The target here is an HTH cro/C1-type domain-containing protein from Cyanobacteriota, a small helical domain of a family best known for binding DNA. The binder is an antibody Fv, with one heavy and one light variable domain. Residues are numbered sequentially along each chain as shown.

Target sequence: MSIHKQIINQPEIGQFIYEIRLVMGLTQEELAIILGVTLPTVNRWENGHNKPSKLAVQQIEVLVEKLGEKGQKILAKYHLAT

Starting design, heavy and light chains: VH: DVQLQESGPGLVKPSQSLSLTCSVTGYVDDEPYFWNWIRQFPGNKLEWMGYIAFDGSTYYNPSLKNRVSITRDTSKNQFFLKLNSVTAEDTARYYCTRRSPTENYWGQGTLVTVSA VL: DIVMTQSQKFMSTSVGDRVSITCKASQNIDNYLAWYQQKPGQSPKLLIYSAEYRMTGVPDRFTGSGSGTDFTLTINNMKSEDLADYFCQQSKNWPRTFGAGTKLELK

Co-folded model of the target and the binder:
Amino acid sequence: MSIHKQIINQPEIGQFIYEIRLVMGLTQEELAIILGVTLPTVNRWENGHNKPSKLAVQQIEVLVEKLGEKGQKILAKYHLAT
Amino acid sequence: DVQLQESGPGLVKPSQSLSLTCSVTGYVDDEPYFWNWIRQFPGNKLEWMGYIAFDGSTYYNPSLKNRVSITRDTSKNQFFLKLNSVTAEDTARYYCTRRSPTENYWGQGTLVTVSA
Amino acid sequence: DIVMTQSQKFMSTSVGDRVSITCKASQNIDNYLAWYQQKPGQSPKLLIYSAEYRMTGVPDRFTGSGSGTDFTLTINNMKSEDLADYFCQQSKNWPRTFGAGTKLELK
């Protein structure tokens, strides 16, 4: 099941992005570069002020798949694993 | 296996520019990455100098921003450090690194001495 | 710049010991803390990132803990191959900065 079909609202999606970024060992700046967005945009997502677009969620899904078991544990925590 | 190797002159005169090449082999370009330069001074202090990302974005340590530039040649899998107006205080071992969401590789480092 | 302080420059230890290396940040860095190991004649090797996550291939006797300003790298059941310099590094604020290092030595 892809994350973008089950986009969750704030604050959960922001907390999910934060945890994924920490497991990848990335700064907010590095994640912003990877996703093609601005640093303030990532910061606002993680702090619950904005929701990421469907495209951004799809890009994050690709990163989560690369994390393997670590990514699956985080998906399960937010009830996104299938 | 990903391998990084630094190369360039080991001796540079004060006020000149230091130029180094990082050559990268054994990788497939299938995920975002960041290529960094990090230096280690005598006495073991480490300093992060800057990076160039897969999309060409650069970021430099503010203490060095007017003297440092990082560029790349994707056709040759190389990236480059240029440090202008060097002094004896720039004597260090210079490392290149490649960081991705899943990997973190370092070169062996190359010693650069700044001396008249 | 955020100053990273490793108050112990040297630590004497024995094989089998539990060793704790500390690192203090001059301001809150959340979990943006990495630990590097450097053996003589080698480049630094990333051990721990985001305060607590081990890099692939790092033995589970290495654990990272802490958040905010106070961080610890713990080596349980210290082995002779663990004798090295250990550096902390923050990535919360630019520029990224390193601690001065802690050298592990045999008694």
């Amino acid at each position: 099941m892809s994350i973008h079909k089950q986009i969750i609202n704030q604050p959960e999606i922001g907390q999910f992005i934060y945890e994924i970024r920490l497991v990848m060992g990335l700064t907010q700046e590095e994640l912003a570069i990877i996703l093609g967005v601005t640093l303030p945009t990532v910061n606002r997502w993680e702090n619950g002020h904005n929701k990421p677009s469907k495209l951004a969620v799809q890009q994050i899904e690709v990163l989560v798949e690369k994390l393997g078991e670590k990514g699956q544990k985080i998906l399960a925590k937010y009830h996104l694993a299938t | 296996d990903v391998q990084l190797q630094e190369s360039g002159p080991g001796l540079v005169k004060p006020s000149q520019s230091l130029s180094l090449t990082c050559s990268v082999t054994g990788y497939v370009d299938d995920e975002p990455y960041f290529w960094n330069w990090i230096r280690q001074f005598p006495g073991n202090k480490l300093e992060w100098m800057g990076y160039i990302a897969f999309d060409g974005s650069t970021y430099y340590n503010p203490s060095l921003k007017n003297r440092v530039s990082i560029t790349r040649d994707t056709s040759k899998n190389q990236f480059f450090l240029k440090l202008n107006s060097v002094t004896a205080e720039d004597t260090a071992r210079y490392y290149c690194t490649r960081r991705s969401p899943t990997e973190n590789y370092w070169g062996q480092g190359t010693l650069v001495t700044v001396s008249a | 710049d955020i100053v990273m302080t490793q108050s112990q420059k040297f630590m004497s230890t024995s094989v089998g010991d539990r060793v704790s290396i500390t690192c203090k940040a001059s301001q809150n860095i959340d979990n943006y803390l990495a630990w590097y190991q450097q053996k003589p004649g080698q480049s630094p090797k990333l051990l721990i990132y985001s305060a607590e996550y081990r890099m692939t291939g790092v033995p589970d006797r290495f654990t990272g803990s802490g958040s905010g300003t106070d961080f610890t790298l713990t080596i349980n059941n210290m082995k002779s191959e663990d004798l090295a310099d250990y550096f902390c590094q923050q990535s919360k604020n630019w520029p990224r900065t390193f601690g001065a290092g802690t050298k592990l030595e045999l008694k």

The starting design sat over the target's L22–T27 stretch and the helical residues on either side. Heavy F34, Y51 and F54 covered I33 and I34, while heavy R99 hydrogen-bonded to the backbone of M24 and G25, with P101 against M24. On the light chain, Y49 and S50 hydrogen-bonded to the backbone of V23 and L22, Y32 to R21, and R96 formed a salt bridge with E30. Nobody has measured binding for any of these designs: structures and outcomes alike came from a structure prediction model.

Heavy D55N was a substitution in CDR-H2. In the event of D55N, affinity for the target will probably increase, by the model's estimate. D55 made only glancing contact with target I33, and N55 did the same. A likely reason is that the neutral side chain sat more easily than a charged one beside greasy I33. N55 was carried forward.

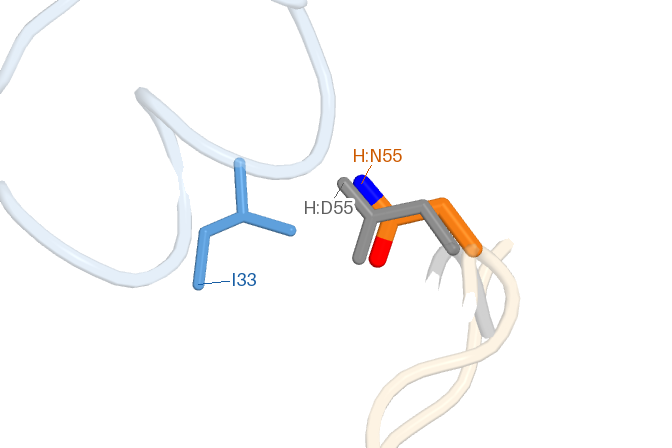
Heavy D55N beside target I33, with the old side chain in gray, the new one in orange and the target in blue. Only one of the repeated predictions is pictured each time, with dashes for its possible hydrogen bonds; the description keeps to bonds found in a majority of the models.

Heavy R99W/P101Y changed two neighbors in CDR-H3. The variant's predicted affinity for the target decreased sharply against the best design so far, which was kept. R99 had hydrogen-bonded to the backbone of M24 and G25, and P101 had rested on M24. The model could not place either new side chain with confidence. Perhaps two bulky aromatics were too much for this spot, though the pair cannot be separated.

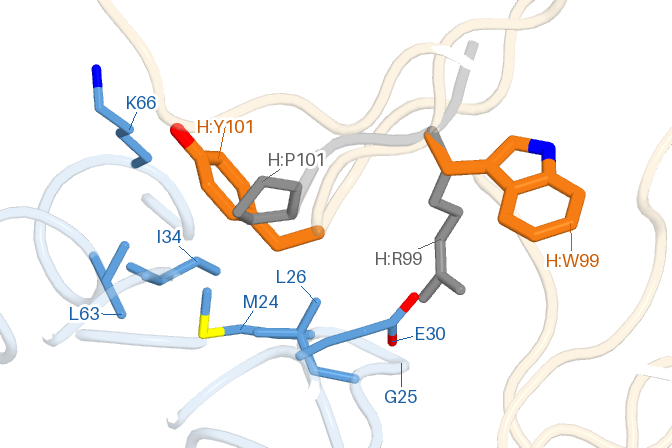
Heavy R99W and P101Y, drawn with target M24, G25, L26, E30, I34, L63 and K66.

Looked at heavy P101V next, on its own. Predicted call: reduces binding, so P101 stayed. V101 kept the M24 contact and added K66 and L67, and heavy Y33 reached I34 and L63. Against that, heavy E31 let go of K66, heavy P32 of I34 and light S50 of L22. Those losses may have outweighed the gains, but the contacts do not settle it.

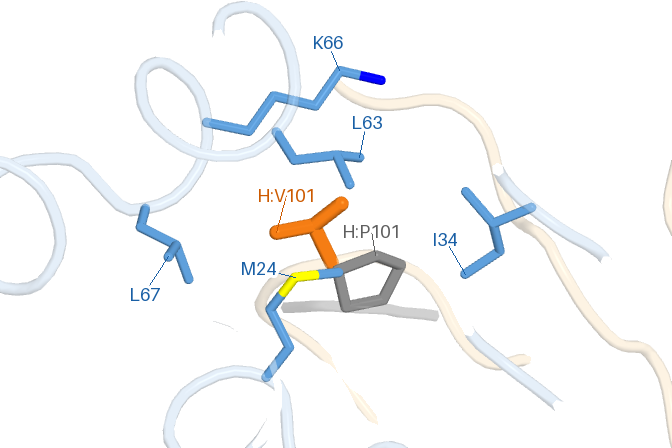
Heavy P101V, drawn with target M24, I34, L63, K66 and L67.

Heavy A53S/Y59H altered two CDR-H2 positions. In this variant, predicted recognition of the target was poorer than in the best design so far, and neither substitution was kept. Residue 53 brushed I33 before and after, and residue 59 did the same with E29. Light W94 even gained a hydrogen bond to E29. Nothing in the contacts explains the drop.

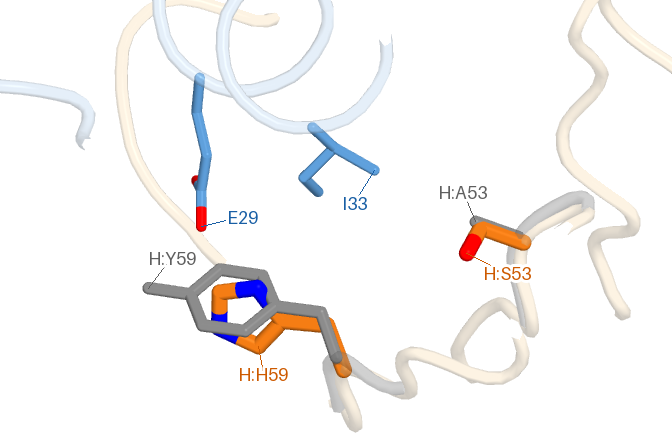
Heavy A53S and Y59H, drawn with target E29 and I33.

Heavy P101W was paired with light S91V, in CDR-H3 and CDR-L3. The binder bearing both was predicted to underperform the best design so far by a wide margin, so P101 and S91 were retained. P101 had packed against M24, and S91 had only grazed T27. Neither replacement had a reliable modelled position. The large tryptophan may have been hard to fit near M24, but the valine's share is unknown.

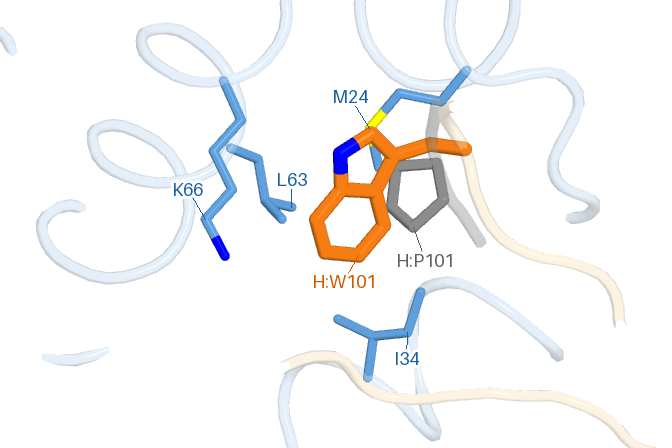
Heavy P101W, drawn with target M24, I34, L63 and K66.

Heavy F34V came with light S91K. In the event of F34V/S91K, affinity for the target will probably decrease, and the predicted loss was large; the best design so far stood. F34, in CDR-H1, had lain across E30, I33 and I34. Valine is much smaller and not aromatic, which probably left those isoleucines poorly covered. Neither V34 nor K91 was placed confidently, so the lysine could not be judged here.

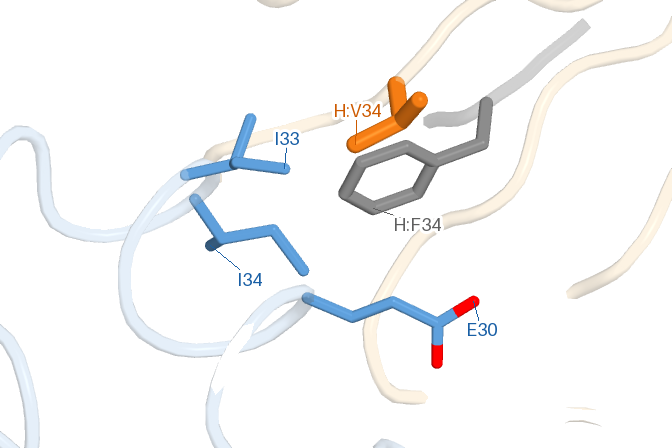
Heavy F34V, drawn with target E30, I33 and I34.

Heavy R99I was a single substitution in CDR-H3. The variant's predicted affinity for the target decreased sharply, and R99 was kept. Arginine had hydrogen-bonded to the backbone of M24 and G25 and packed on G25. Isoleucine's side chain cannot form hydrogen bonds, which probably accounts for much of the loss. Its modelled position was not dependable either.

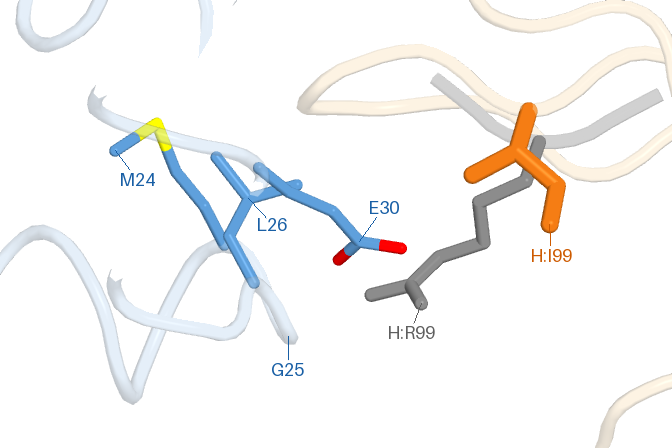
Heavy R99I, drawn with target M24, G25, L26 and E30.

Looked at heavy P32Y/light S91K, a change in CDR-H1 and one in CDR-L3. Predicted call: enhances binding, and both were carried forward. Heavy Y32 held I34 as proline had and added L63. Light K91 hydrogen-bonded to the backbone of G25, packed on T27 and formed a salt bridge with E30, a sensible match of opposite charges. Light N31 also gained a hydrogen bond to Y18, while heavy E31 lost K66 and heavy Y51 lost I33. The two substitutions cannot be credited separately.

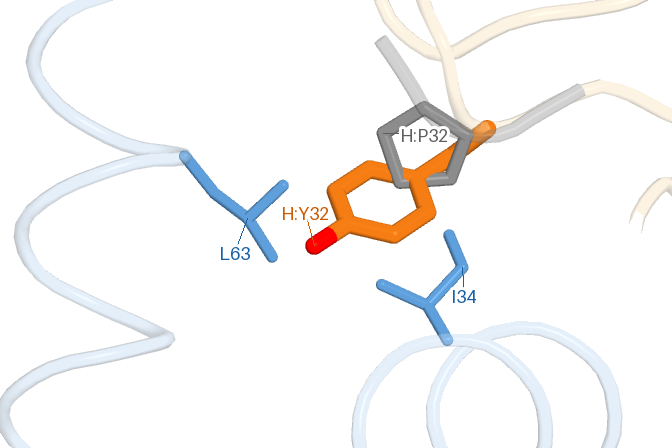
Heavy P32Y, drawn with target I34 and L63.

Heavy Y32V was combined with light T56D in CDR-L2. In this variant, predicted recognition of the target was far poorer than in the best design so far, which was left unchanged. V32 still touched I34 but lost L63. Light D56 gained a salt bridge with K70, where T56 had only a slight contact. The lost L63 contact alone hardly explains so large a drop, and the new charge pair evidently did not rescue the design.

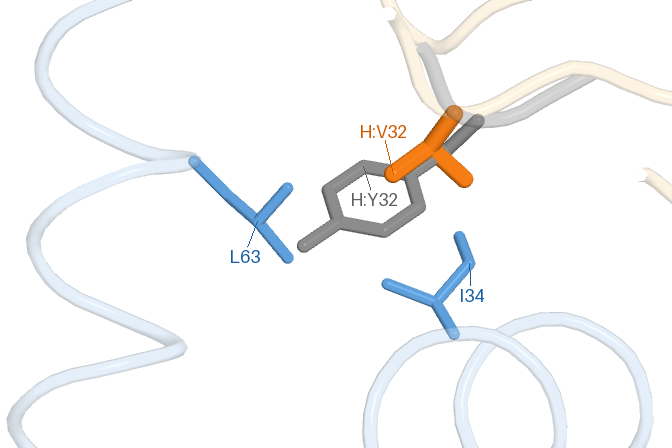
Heavy Y32V, drawn with target I34 and L63.

Light Y32N/S50G changed CDR-L1 and CDR-L2. The binder bearing them was predicted to underperform the best design so far, and both were dropped. N32 kept the hydrogen bond to R21 but lost the packing on R21 and T27. G50, having no side chain to offer, lost the hydrogen bond to the L22 backbone, a probable part of the cost. Light K91 also let go of T27 and E30, and heavy D30 lost its salt bridge with K66.

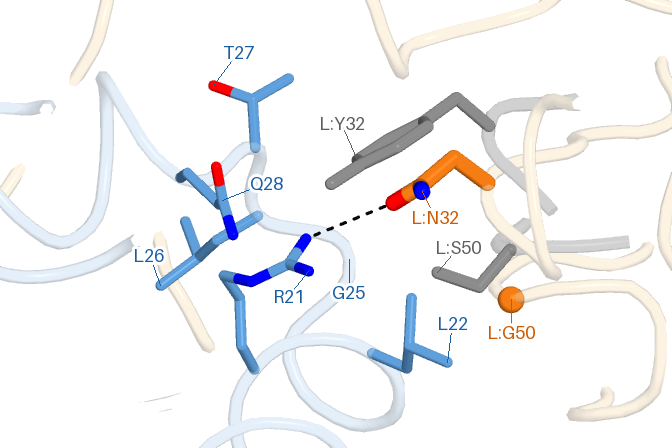
Light Y32N and S50G, drawn with target R21, L22, G25, L26, T27 and Q28.

Heavy F54Y/Y59L returned to CDR-H2. In the event of this pair, affinity for the target will probably decrease, so F54 and Y59 stayed. Y54 gained a hydrogen bond to the backbone of I34 but no longer packed on I33, and L59 kept only a light touch on E29. Heavy Y51 regained I33, while heavy D30 and T102 both lost K66. The added hydroxyl may have suited this greasy patch poorly, but the double change leaves that open.

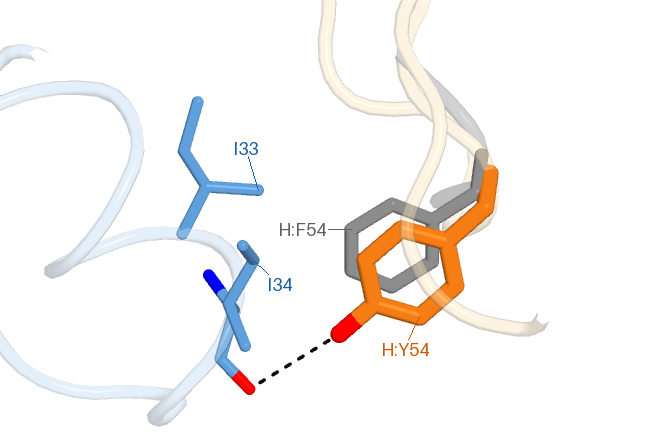
Heavy F54Y, drawn with target I33 and I34.

Heavy W35D/R99K touched CDR-H1 and CDR-H3. The variant's predicted affinity for the target increased, and both substitutions were carried forward. Residue 35 had no steady target contact before or after, so its effect is unexplained. K99 kept the hydrogen bond to the M24 backbone and packed on G25, probably because lysine is also long and positively charged. The heavy D30 salt bridge with K66 was lost.

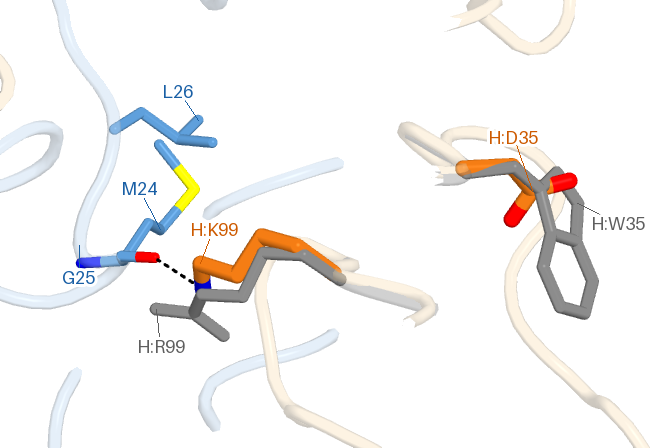
Heavy R99K and W35D, drawn with target M24, G25 and L26.

Looked at heavy F34H/light Y32N. Predicted call: reduces binding, and heavily, so the best design so far held. F34 had covered E30, I33 and I34, and light Y32 had engaged R21 and T27. Neither new side chain was placed with confidence. Histidine is more polar than phenylalanine, a probable handicap against two isoleucines. Light Y32N had already appeared in a variant with a milder predicted loss, which hints, without proving, that F34H did more of the harm.

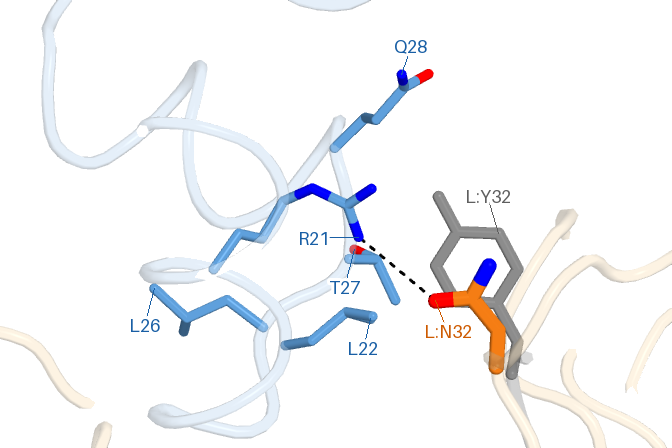
Light Y32N, drawn with target R21, L22, L26, T27 and Q28.

Light R96L was a lone substitution in CDR-L3. In this variant, predicted recognition of the target was poorer than in the best design so far, and R96 was kept. Arginine had formed a salt bridge with E30; uncharged leucine could not, and made no steady contact. Heavy K99 took up a salt bridge with E30 instead, but gave up M24 and its packing on G25. Losing the original charge pair probably cost more than the shift returned.

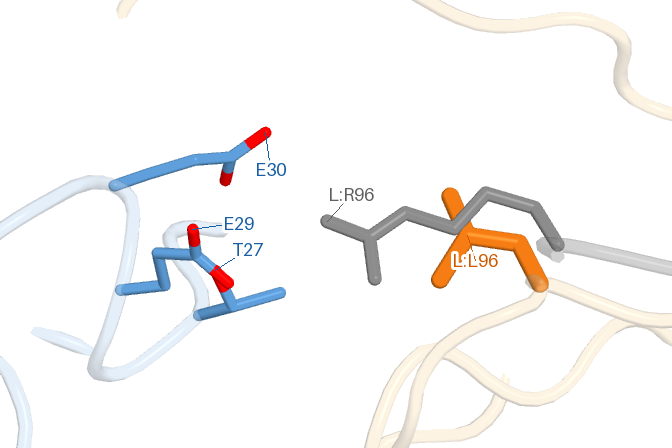
Light R96L, drawn with target T27, E29 and E30.

Heavy Y59L/P101I was joined by light W94N. The binder bearing all three was predicted to outperform the best design so far, and all were carried forward. Y59 and W94 had each hydrogen-bonded to and packed on E29; L59 only skimmed it, and N94 made no steady contact. I101 kept M24 and added K66, heavy Y32 also reached K66, and heavy Y51 packed on I33. The larger greasy contact from I101 may have helped, but the three were not tested apart.

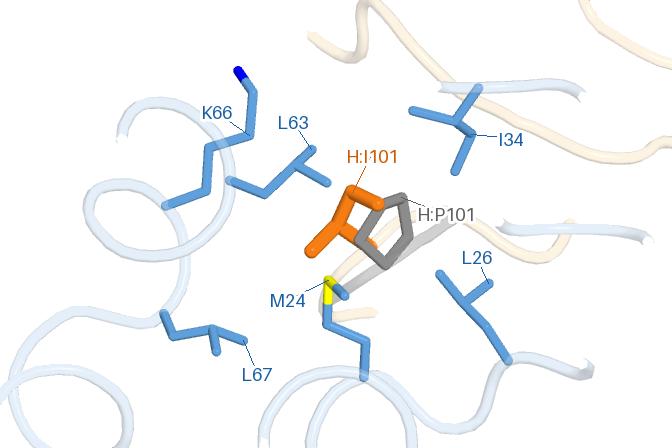
Heavy P101I, drawn with target M24, L26, I34, L63, K66 and L67.

Heavy Y32G/N55R/I101V changed all three heavy-chain loops. In the event of this triple, affinity for the target will probably stay put, so the best design so far was retained. G32 only grazed I34, losing L63 and K66. R55 gained hydrogen bonds to the backbone of I33 and I34, and V101 swapped K66 for L63. Heavy Y51 lost I33 and light Y32 lost R21. Gains and losses may have roughly cancelled.

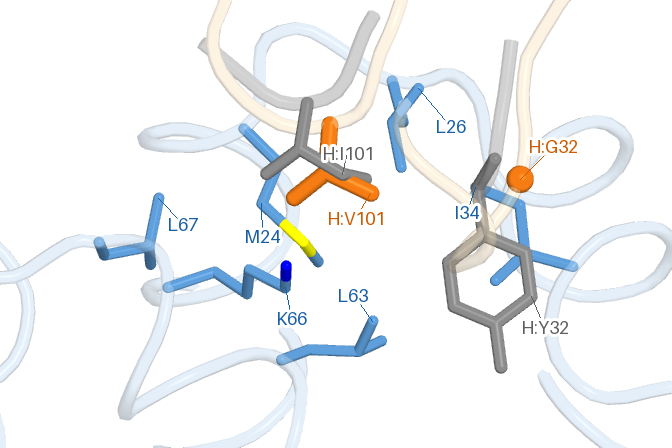
Heavy Y32G and I101V, drawn with target M24, L26, I34, L63, K66 and L67.

The overall best was therefore the variant that brought in heavy Y59L/P101I and light W94N, on top of heavy P32Y, W35D, D55N and R99K and light S91K. It was predicted to bind far better than the starting design, with a confidently modelled interface.

Final design, heavy and light chains: VH: DVQLQESGPGLVKPSQSLSLTCSVTGYVDDEYYFDNWIRQFPGNKLEWMGYIAFNGSTLYNPSLKNRVSITRDTSKNQFFLKLNSVTAEDTARYYCTRKSITENYWGQGTLVTVSA VL: DIVMTQSQKFMSTSVGDRVSITCKASQNIDNYLAWYQQKPGQSPKLLIYSAEYRMTGVPDRFTGSGSGTDFTLTINNMKSEDLADYFCQQKKNNPRTFGAGTKLELK

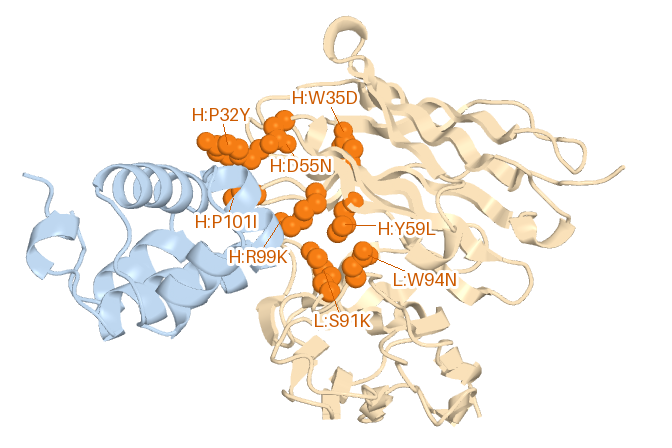
The whole final complex, with the target in pale blue, the binder in pale orange and the side chains that differ from the start as orange spheres.

For this target, the predictions favor a greasy heavy-chain surface over I33 and I34, flanked by positive charge. Heavy 34 looks best as phenylalanine: valine and histidine both went with large predicted losses, though each had a partner. Heavy 54 probably also wants phenylalanine, on the evidence of one paired change. Heavy 99 needs a long, positively charged side chain that can reach the M24 backbone; arginine and lysine served, while isoleucine alone failed badly.

Heavy 101 favors something modest in size near M24. Isoleucine appeared in the best design, valine depended on its surroundings, and tyrosine and tryptophan are best avoided. Heavy 32 is less clear, since tyrosine joined a gain, valine a large loss and glycine a draw. At heavy 55, asparagine was preferred to aspartate.

On the light chain, R96 is worth keeping for E30, and K91 probably adds to that pairing. Tyrosine at 32 and serine at 50 also look worth keeping, though their replacements were never tested singly. Contacts with E29 from heavy 59 and light 94 seem expendable in the right background. Above all, a new contact or salt bridge was no guarantee of a better prediction.